Scientist: The target is Cytochrome C biogenesis protein from the FCB group: MVFGAISFMQNNIAYVSAKAAEQTTRTVQVKGSWVKDMKTFYDPNTNTFHFYMMDDQKTILPVVLAGAKPNNFEIANDVVAKGRYEDGAFQASEVLTKCPSKYQSKTGPQASTQQASSSYN

The starting binder is a nanobody, numbered sequentially along its chain: EVQLVESGGGVVQPGGSLRLSCAASGFEFDYGLSAWYRQAAGIERELIASIAPAGGTKYVDSVKGRFTISRDNSENTMYLQMNSLRAEDTGLYYCARAEPFTTRYAYWGQGTLVTVSS

In silico complex, binder last:
């Protein structure tokens, strides 16, 4: 479709393992889970949120996210970090979270379901 | 307390091999960036090889193909295998550990001397 041509250059960021992410300078995506028993913190001086994630090969990746802790971070099943490895950590511009479906309510408004973001288009 | 202790330095002829070890305590190698540096006389320390939390490695061009950084997490030890050694590789070799999430190397061993001479 025609309008896809402009956003086209942004869209197909490869999913890679944590190890592959450490070995490239390109923007990539890493899928995994947050490592709950390792520390996280927010640095107000740089406006960054720091955490560790584990990819599907059980490999730990330190992540620095621009901005604050993502919504629903602590209850998410999966996270996807988009960015590149530099300066000792995976520098993420974006982290997407996917929450368990059991947090959806049948009887009232419920915002526990993380909707996949298309804002990066 | 973070401690790093290098060993394995010595005198070797050009073309020879040497394996350095860095025994660590107070941290885990897969939680941050670790590296080998070397310092020749009259020169600032230079980064020569690094190993990242997921095991990704990087080398400077002058050692690429000759040196291999590795680690054994069960022994909490990092290694530098040095092959095809040259006189220019002579120097004091340090292992180092960065603050987590950074490339700021804040923790250092005492160094182990490598001399390549005929």
């Amino acid at each position: 479709m025609v309008f896809g041509a402009i956003s086209f250059m942004q869209n197909n960021i490869a999913y890679v393992s944590a190890k592959a992410a450490e070995q490239t300078t390109r923007t990539v995506q890493v899928k995994g889970s947050w490592v709950k028993d390792m520390k996280t913190f927010y640095d107000p001086n740089t406006n960054t949120f720091h955490f560790y994630m584990m990819d599907d090969q059980k490999t730990i990746l330190p992540v620095v996210l621009a901005g604050a802790k993502p919504n629903n971070f602590e209850i998410a099943n999966d996270v996807v970090a988009k960015g590149r490895y530099e300066d000792g950590a995976f520098q993420a511009s974006e982290v997407l979270t996917k929450c368990p479906s059991k947090y959806q309510s049948k009887t009232g408004p419920q915002a526990s379901t993380q909707q996949a973001s298309s804002s990066y288009n | 307390e973070v401690q790093l202790v290098e060993s394995g330095g010595g005198v070797v002829q050009p073309g020879g091999s040497l394996r350095l070890s860095c025994a660590a305590s107070g941290f885990e190698f897969d939680y941050g960036l670790s590296a080998w540096y070397r310092q020749a006389a009259g020169i600032e320390r230079e980064l020569i090889a690094s190993i990242a939390p997921a095991g990704g490695t990087k080398y400077v061009d002058s050692v690429k193909g000759r040196f291999t950084i590795s680690r054994d997490n069960s022994e909490n030890t990092m290694y530098l295998q040095m092959n095809s050694l040259r006189a220019e590789d002579t120097g004091l070799y340090y292992c180092a550990r960065a603050e987590p999430f950074t490339t700021r190397y804040a923790y250092w061993g005492q160094g182990t001397l490598v001399t390549v001479s005929s």

Colleague: Every structure and every effect on binding here comes from computed models of the complex, not from measurement.

Scientist: Does A54W, in the binder's CDR2, weaken or strengthen its association with the target?

Colleague: It is predicted to weaken it, so the starting design stays the parent. Binder Ala54 nestles against target Ala18, Lys19, Glu22 and Thr59, and its backbone hydrogen-bonds to Glu22. With tryptophan, no reliable binding arrangement emerges. A space that suits a methyl group beside this target helix probably cannot hold an indole ring.

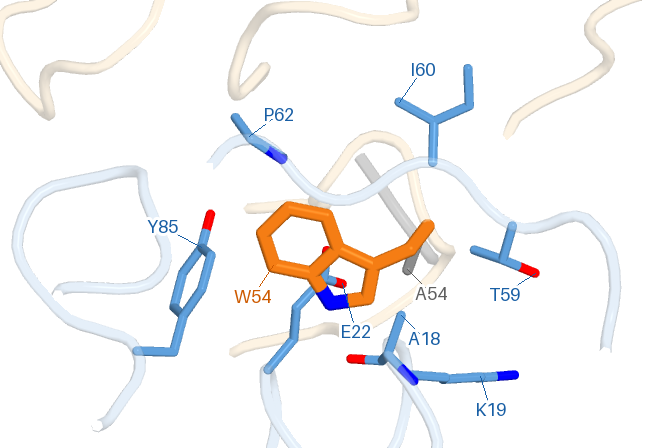
A54W laid onto the parent's pose near target Ala18, Lys19, Glu22 and Thr59, with the old side chain gray, the new one orange and target residues blue. Throughout, dashed lines are the polar contacts of just the one model drawn; a bond that most other predictions lack is treated as absent in the text.

Scientist: Give a verdict on G55D, next door: tighter, looser, or the same binding?

Colleague: Looser, by prediction. The backbone of binder Gly55 also hydrogen-bonds to target Glu22, and the aspartate candidate cannot be placed with confidence. It may suffer from bringing a negative charge near that glutamate, or from losing glycine's backbone freedom.

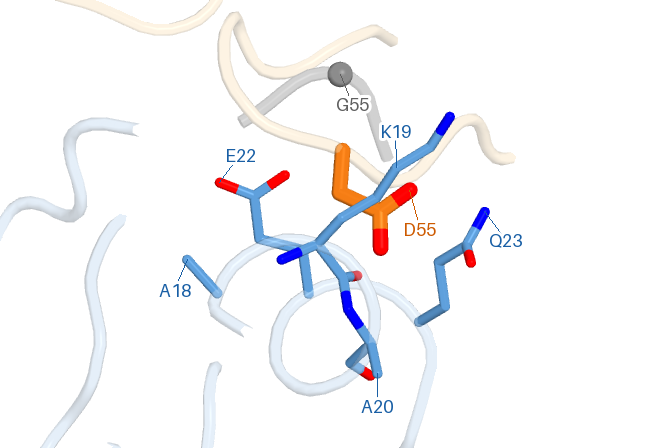
G55D laid onto the parent's pose, beside target Lys19, Glu22 and Gln23.

Scientist: How would binding shift if the binder took on G56S?

Colleague: It would probably strengthen, and this candidate becomes the parent. Binder Gly56 offers only a backbone hydrogen bond to target Glu22. Serine keeps that, rests against Glu22, and adds hydrogen bonds to it and to the backbone of target Lys19. These plausibly outweigh the lost contact between binder Ala54 and target Thr59.

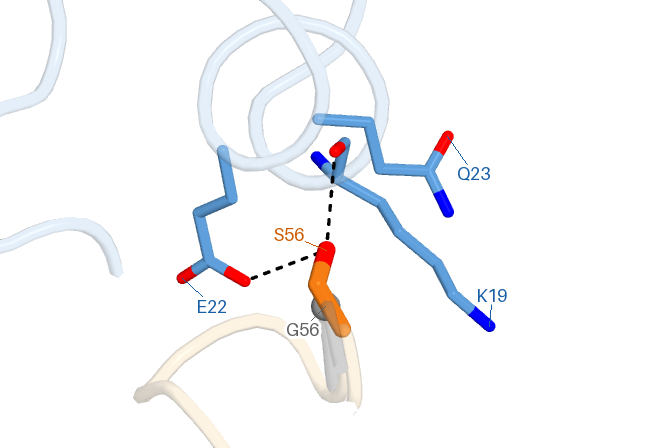
G56S with target Lys19, Glu22 and Gln23.

Scientist: Does S56N then weaken or strengthen the association?

Colleague: It weakens it in the models. The candidate has no dependable pose, so its contacts can't be read. Asparagine's longer amide may fail to reproduce serine's hydrogen bonds to target Lys19 and Glu22 in this parent.

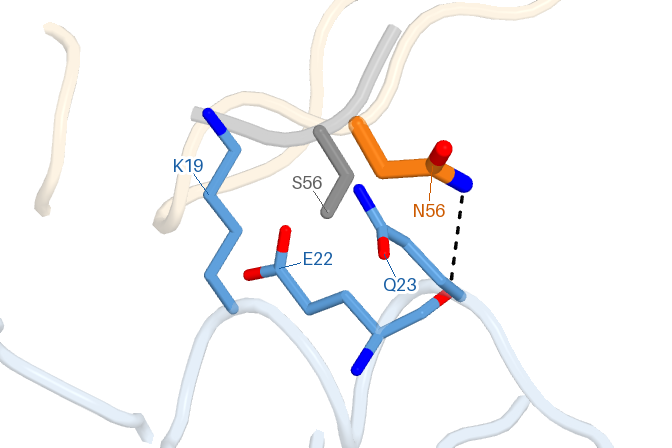
S56N with target Lys19, Glu22 and Gln23.

Scientist: What is the verdict on Y31L/S56R: tighter, looser, or the same?

Colleague: Tighter, as computed, and both mutations pass into the new parent. In CDR1, Leu31 does what tyrosine did, lying against the hydrophobic target residues Met38, Tyr52 and Ile60 with a backbone hydrogen bond to Tyr52. Binder Arg56 gives up serine's side-chain bonds, but bonds to the backbone of target Glu22 and stretches along Glu22 and Gln23. Binder Leu33 also meets target Gly88, while binder Ala54 loses target Ala18. Since the mutations arrive together, neither can take the credit.

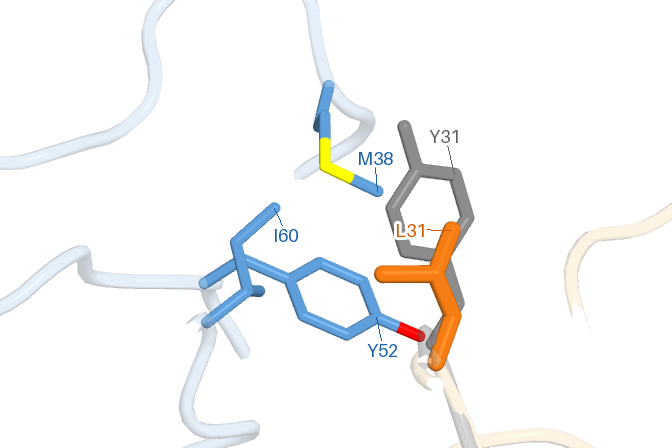
Y31L with target Met38, Tyr52 and Ile60.

Scientist: How would binding shift with D30R in CDR1?

Colleague: It would probably strengthen greatly, making this the parent. Binder Asp30 only grazes target Ile60, and arginine only grazes Met38 and Ile60. Elsewhere, binder Arg56 gains a hydrogen bond to target Gln23, and binder Leu33 leaves target Gly88. Such small changes don't explain so large a gain. Reversing the charge may improve longer-range electrostatics, but that is an inference.

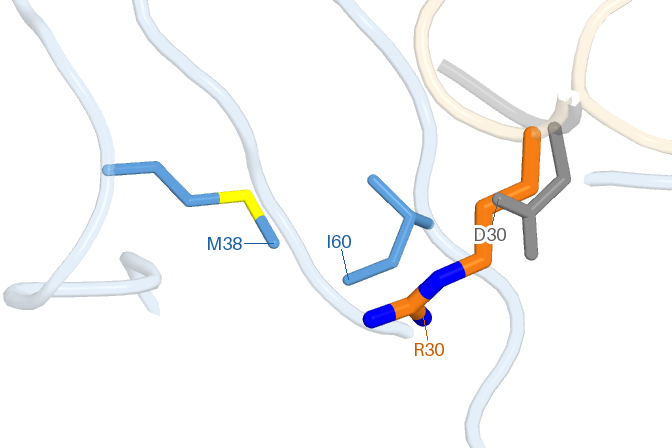
D30R with target Met38 and Ile60.

Scientist: Does L31Y/A52S weaken or strengthen the association?

Colleague: It is predicted to do neither, so the parent stays. Binder Tyr31 reaches target Val35 as well as leucine's partners, but lacks the backbone bond to target Tyr52. In CDR2, Ala52 only brushes target Glu22 and Tyr85, whereas serine hydrogen-bonds to Glu22. Meanwhile the backbones of binder Gly55 and Arg56 let go of that glutamate, so gains and losses may cancel.

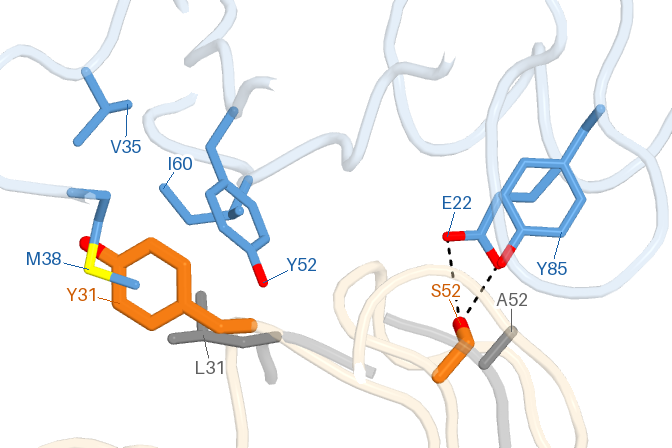
L31Y/A52S with target Glu22, Val35, Met38, Tyr52, Ile60 and Tyr85.

Scientist: Give a verdict on G32Y: tighter, looser, or the same?

Colleague: Much looser, by prediction. Gly32 in CDR1 has no consistent contact with the target. Tyrosine gains only a glancing touch on target Tyr52, and binder Arg56 loses a hydrogen bond to target Gln23. The contacts hardly account for the drop; perhaps the loop needs glycine to hold its shape.

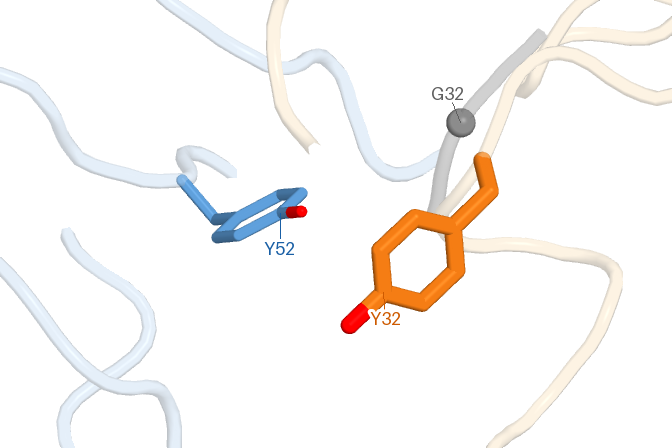
G32Y with target Tyr52.

Scientist: How would binding shift if the binder took on A52S/R56S?

Colleague: It would likely weaken. Both serines hydrogen-bond to target Glu22, but the backbones of binder Ala54 and Gly55 no longer do, and arginine's hold on target Gln23 is gone. Binder Leu31 also loses target Ile60. A backbone bond gained between binder Thr103 and target Asp87 apparently doesn't make up the difference.

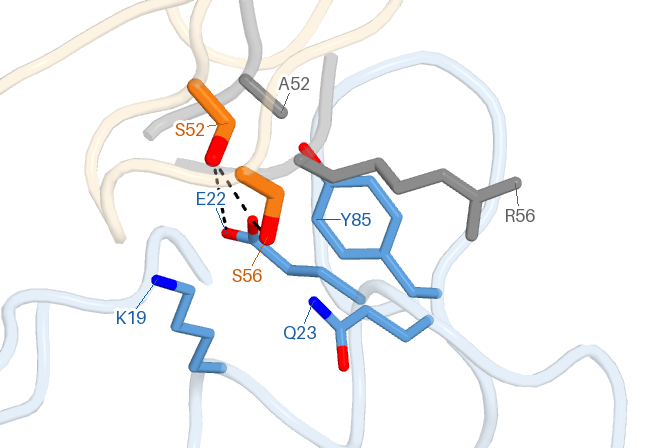
A52S/R56S with target Lys19, Glu22, Gln23 and Tyr85.

Scientist: Does A52S alone weaken or strengthen the association?

Colleague: It weakens it sharply in the models. Binder Ser52 again bonds to target Glu22, while binder Ala54 and Gly55 lose their backbone bonds to it and Leu31 slips off target Ile60. The hydroxyl may compete with its own loop for the glutamate. The cost evidently depends on context, being smaller alongside R56S and not apparent alongside L31Y.

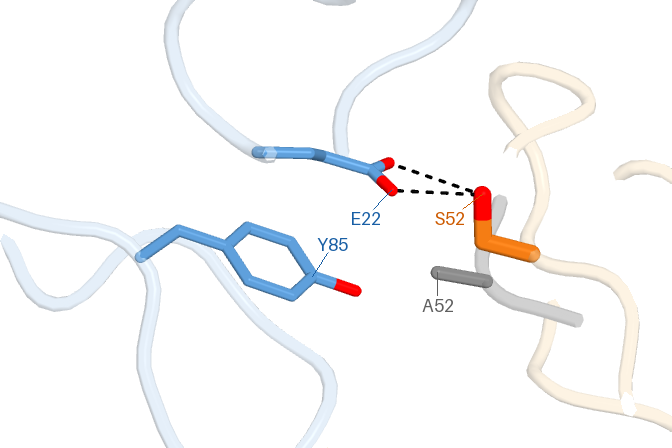
A52S with target Glu22 and Tyr85.

Scientist: And F101M, in CDR3: tighter, looser, or the same?

Colleague: Far looser, as computed. Binder Phe101 sits against the target's strands, among Phe41, His50, Phe51, Tyr52, Pro62, Val63, Val64 and Ala89. Methionine keeps much of this but misses Phe41 and Val63. It is hydrophobic too, yet a thin, flexible chain probably fills this broad site less well than a rigid aromatic ring.

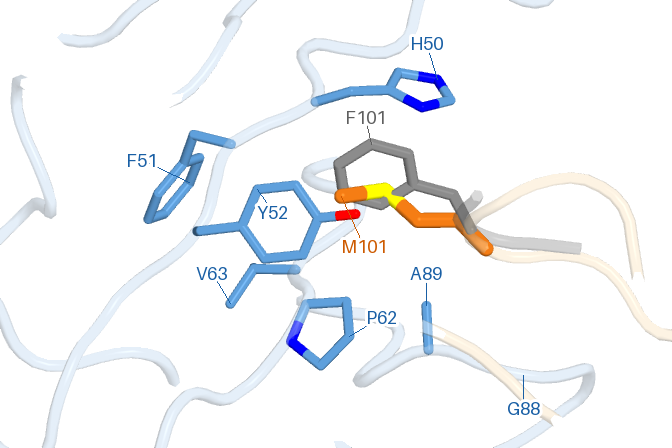
F101M with target His50, Phe51, Tyr52, Pro62, Val63 and Ala89.

Scientist: How would binding shift with L31Y by itself?

Colleague: It would probably not shift, and leucine stays. Either side chain covers target Met38, Tyr52 and Ile60. With tyrosine, the backbone bond to Tyr52 goes, as does a bond from binder Arg56 to target Gln23, while binder Arg30 settles against Ile60. This patch seems content with either aliphatic or aromatic bulk.

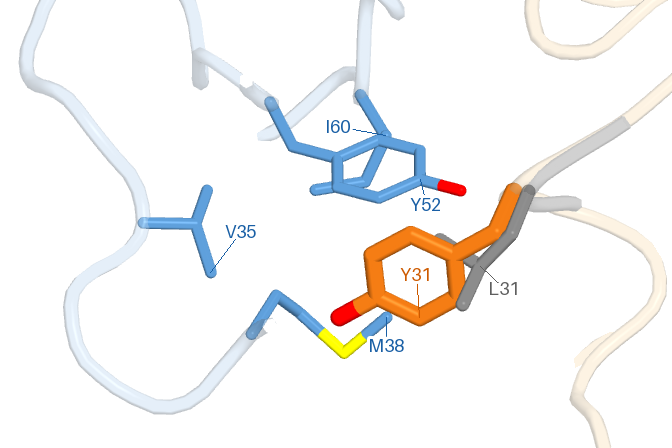
L31Y with target Val35, Met38, Tyr52 and Ile60.

Scientist: Does A52I/A54Y weaken or strengthen the association?

Colleague: It is expected to weaken it severely. In the parent, these binder alanines lie close to target Glu22, with Ala54 tucked against the helix. Enlarging both leaves no trustworthy pose. Crowding is the likely cause, though this candidate can't divide the blame between the mutations.

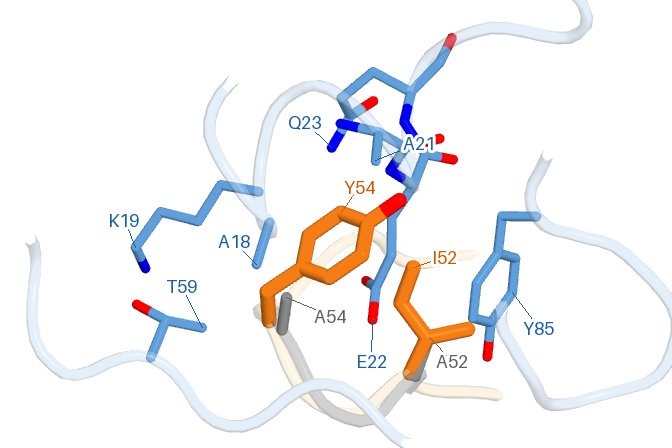
A52I/A54Y laid onto the parent's pose, near target Ala18, Lys19, Glu22 and Tyr85.

Scientist: Your verdict on R56M: tighter, looser, or the same?

Colleague: About the same, by prediction, so arginine is kept. Binder Met56 still lies along target Glu22 and Gln23 and retains the backbone bond to Glu22, against which binder Ala52 now rests. Arginine's side-chain hydrogen bonds disappear, suggesting that neither they nor its charge are essential.

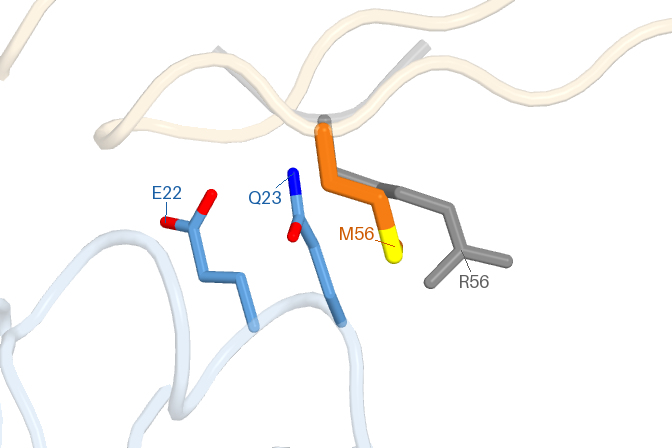
R56M with target Glu22 and Gln23.

Scientist: How would binding shift if the binder took on A54G?

Colleague: It would likely weaken a great deal. Glycine preserves the backbone bond to target Glu22 but loses the packing against Ala18, Lys19 and Glu22, and binder Arg56 loses its bonds to target Gln23. Alanine's methyl probably both fills a small hollow and steadies the loop. Taken with A54W, this suggests a narrow size requirement.

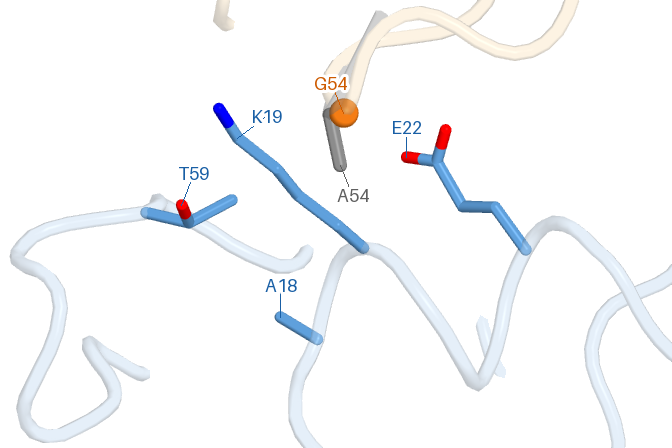
A54G with target Ala18, Lys19, Glu22 and Thr59.

Scientist: Does R56G weaken or strengthen the association?

Colleague: Neither, in the models, and the parent is unchanged. Binder Gly56 keeps just the backbone bond to target Glu22. Binder Ala52 moves against that glutamate, and Leu31 loses target Ile60. Although serine improves on glycine in the starting design, a side chain here seems dispensable in this parent.

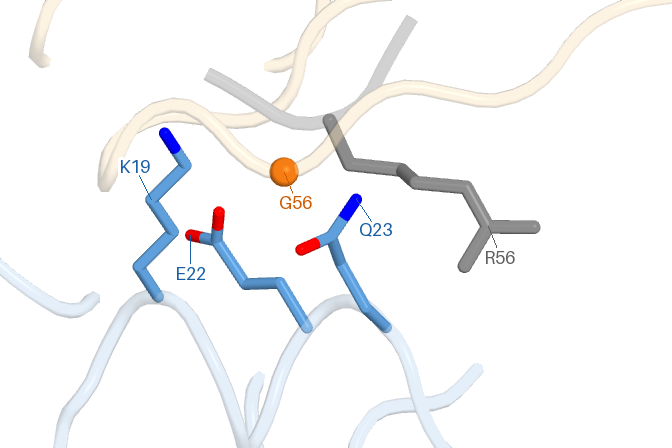
R56G with target Lys19, Glu22 and Gln23.

Scientist: Give a verdict on P100F: tighter, looser, or the same?

Colleague: Looser, as computed. Pro100 in CDR3 only skims target Tyr52, and phenylalanine does no more, while binder Leu31 loses its contact with target Ile60. The larger ring buys no packing, and proline's rigidity may help position the neighbouring Phe101.

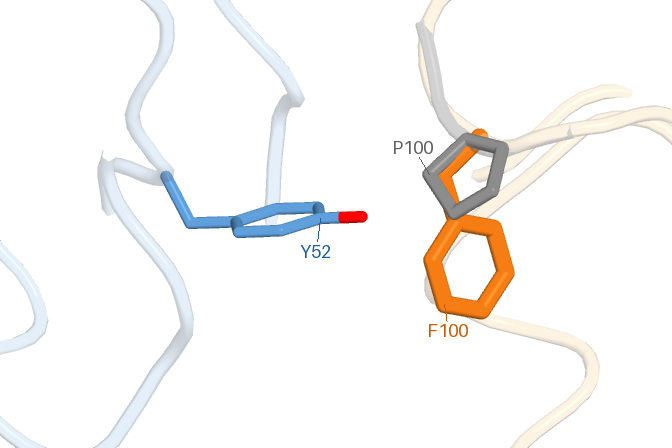
P100F with target Tyr52.

Scientist: How would binding shift with A52T?

Colleague: It would likely weaken greatly. Binder Ala52 makes only light contact with target Glu22 and Tyr85, yet the threonine candidate finds no convincing placement. Light contact need not mean spare room: a branched side chain bearing a hydroxyl could disturb the way CDR2 wraps around Glu22.

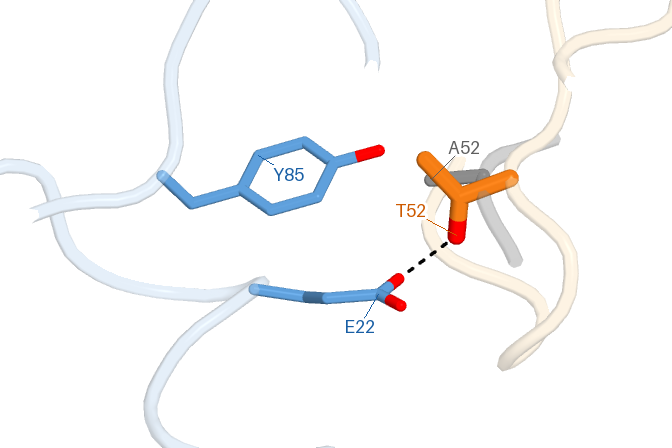
A52T with target Glu22 and Tyr85.

Scientist: Does R56N/F101T weaken or strengthen the association?

Colleague: It is predicted to weaken it greatly. Binder Thr101 hydrogen-bonds to target His50, but of the ring's packing partners it keeps only Val64 and Ala89. Binder Asn56 still bonds to target Glu22 and lies against Glu22 and Gln23, though without arginine's bonds to Gln23. Losing the ring is a plausible cause, given F101M, but asparagine also fares poorly in S56N, and the effects aren't separated here.

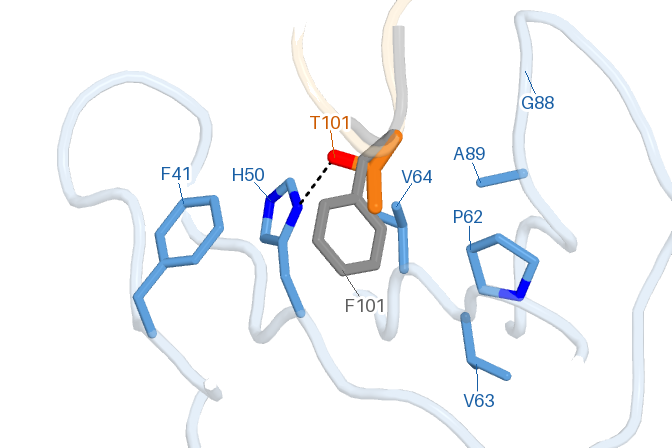
F101T with target Phe41, His50, Pro62, Val63, Val64 and Ala89.

Scientist: Which candidate ranks best overall?

Colleague: The one carrying D30R/Y31L/G56R relative to the start. Its interface is modelled with confidence, and its predicted binding is far better than the starting design's.

Its sequence is: EVQLVESGGGVVQPGGSLRLSCAASGFEFRLGLSAWYRQAAGIERELIASIAPAGRTKYVDSVKGRFTISRDNSENTMYLQMNSLRAEDTGLYYCARAEPFTTRYAYWGQGTLVTVSS

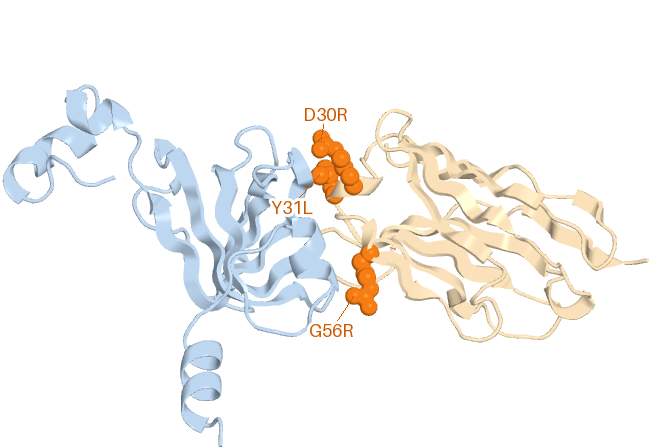
The whole final complex, with the target pale blue, the binder pale orange and the side chains that differ from the start as orange spheres.

Scientist: So what does this target want from a binder?

Colleague: The predictions favor an aromatic anchor, binder Phe101, on the target's strands around Phe41, His50 and Val63, with Pro100 beside it. They also favor a compact CDR2, where Pro53 meets target Pro62, the backbone of residues 54 to 56 hydrogen-bonds to target Glu22, and the side chains stay small: alanine at 52 and 54, glycine at 55. Binder position 56 is more forgiving, with arginine, methionine and glycine comparable in the best design. In CDR1, they favor arginine over aspartate at 30, glycine at 32, and leucine or tyrosine at 31 to cover target Met38, Tyr52 and Ile60.

On the binder, they argue against giving up the ring at 101, enlarging or removing the methyl at 54, and placing aspartate at 55 or large aromatics at 32 and 100. Asparagine at 56 is doubtful, and a branch or hydroxyl at 52 is risky: a new hydrogen bond to target Glu22 can come at the expense of the backbone bonds already holding it.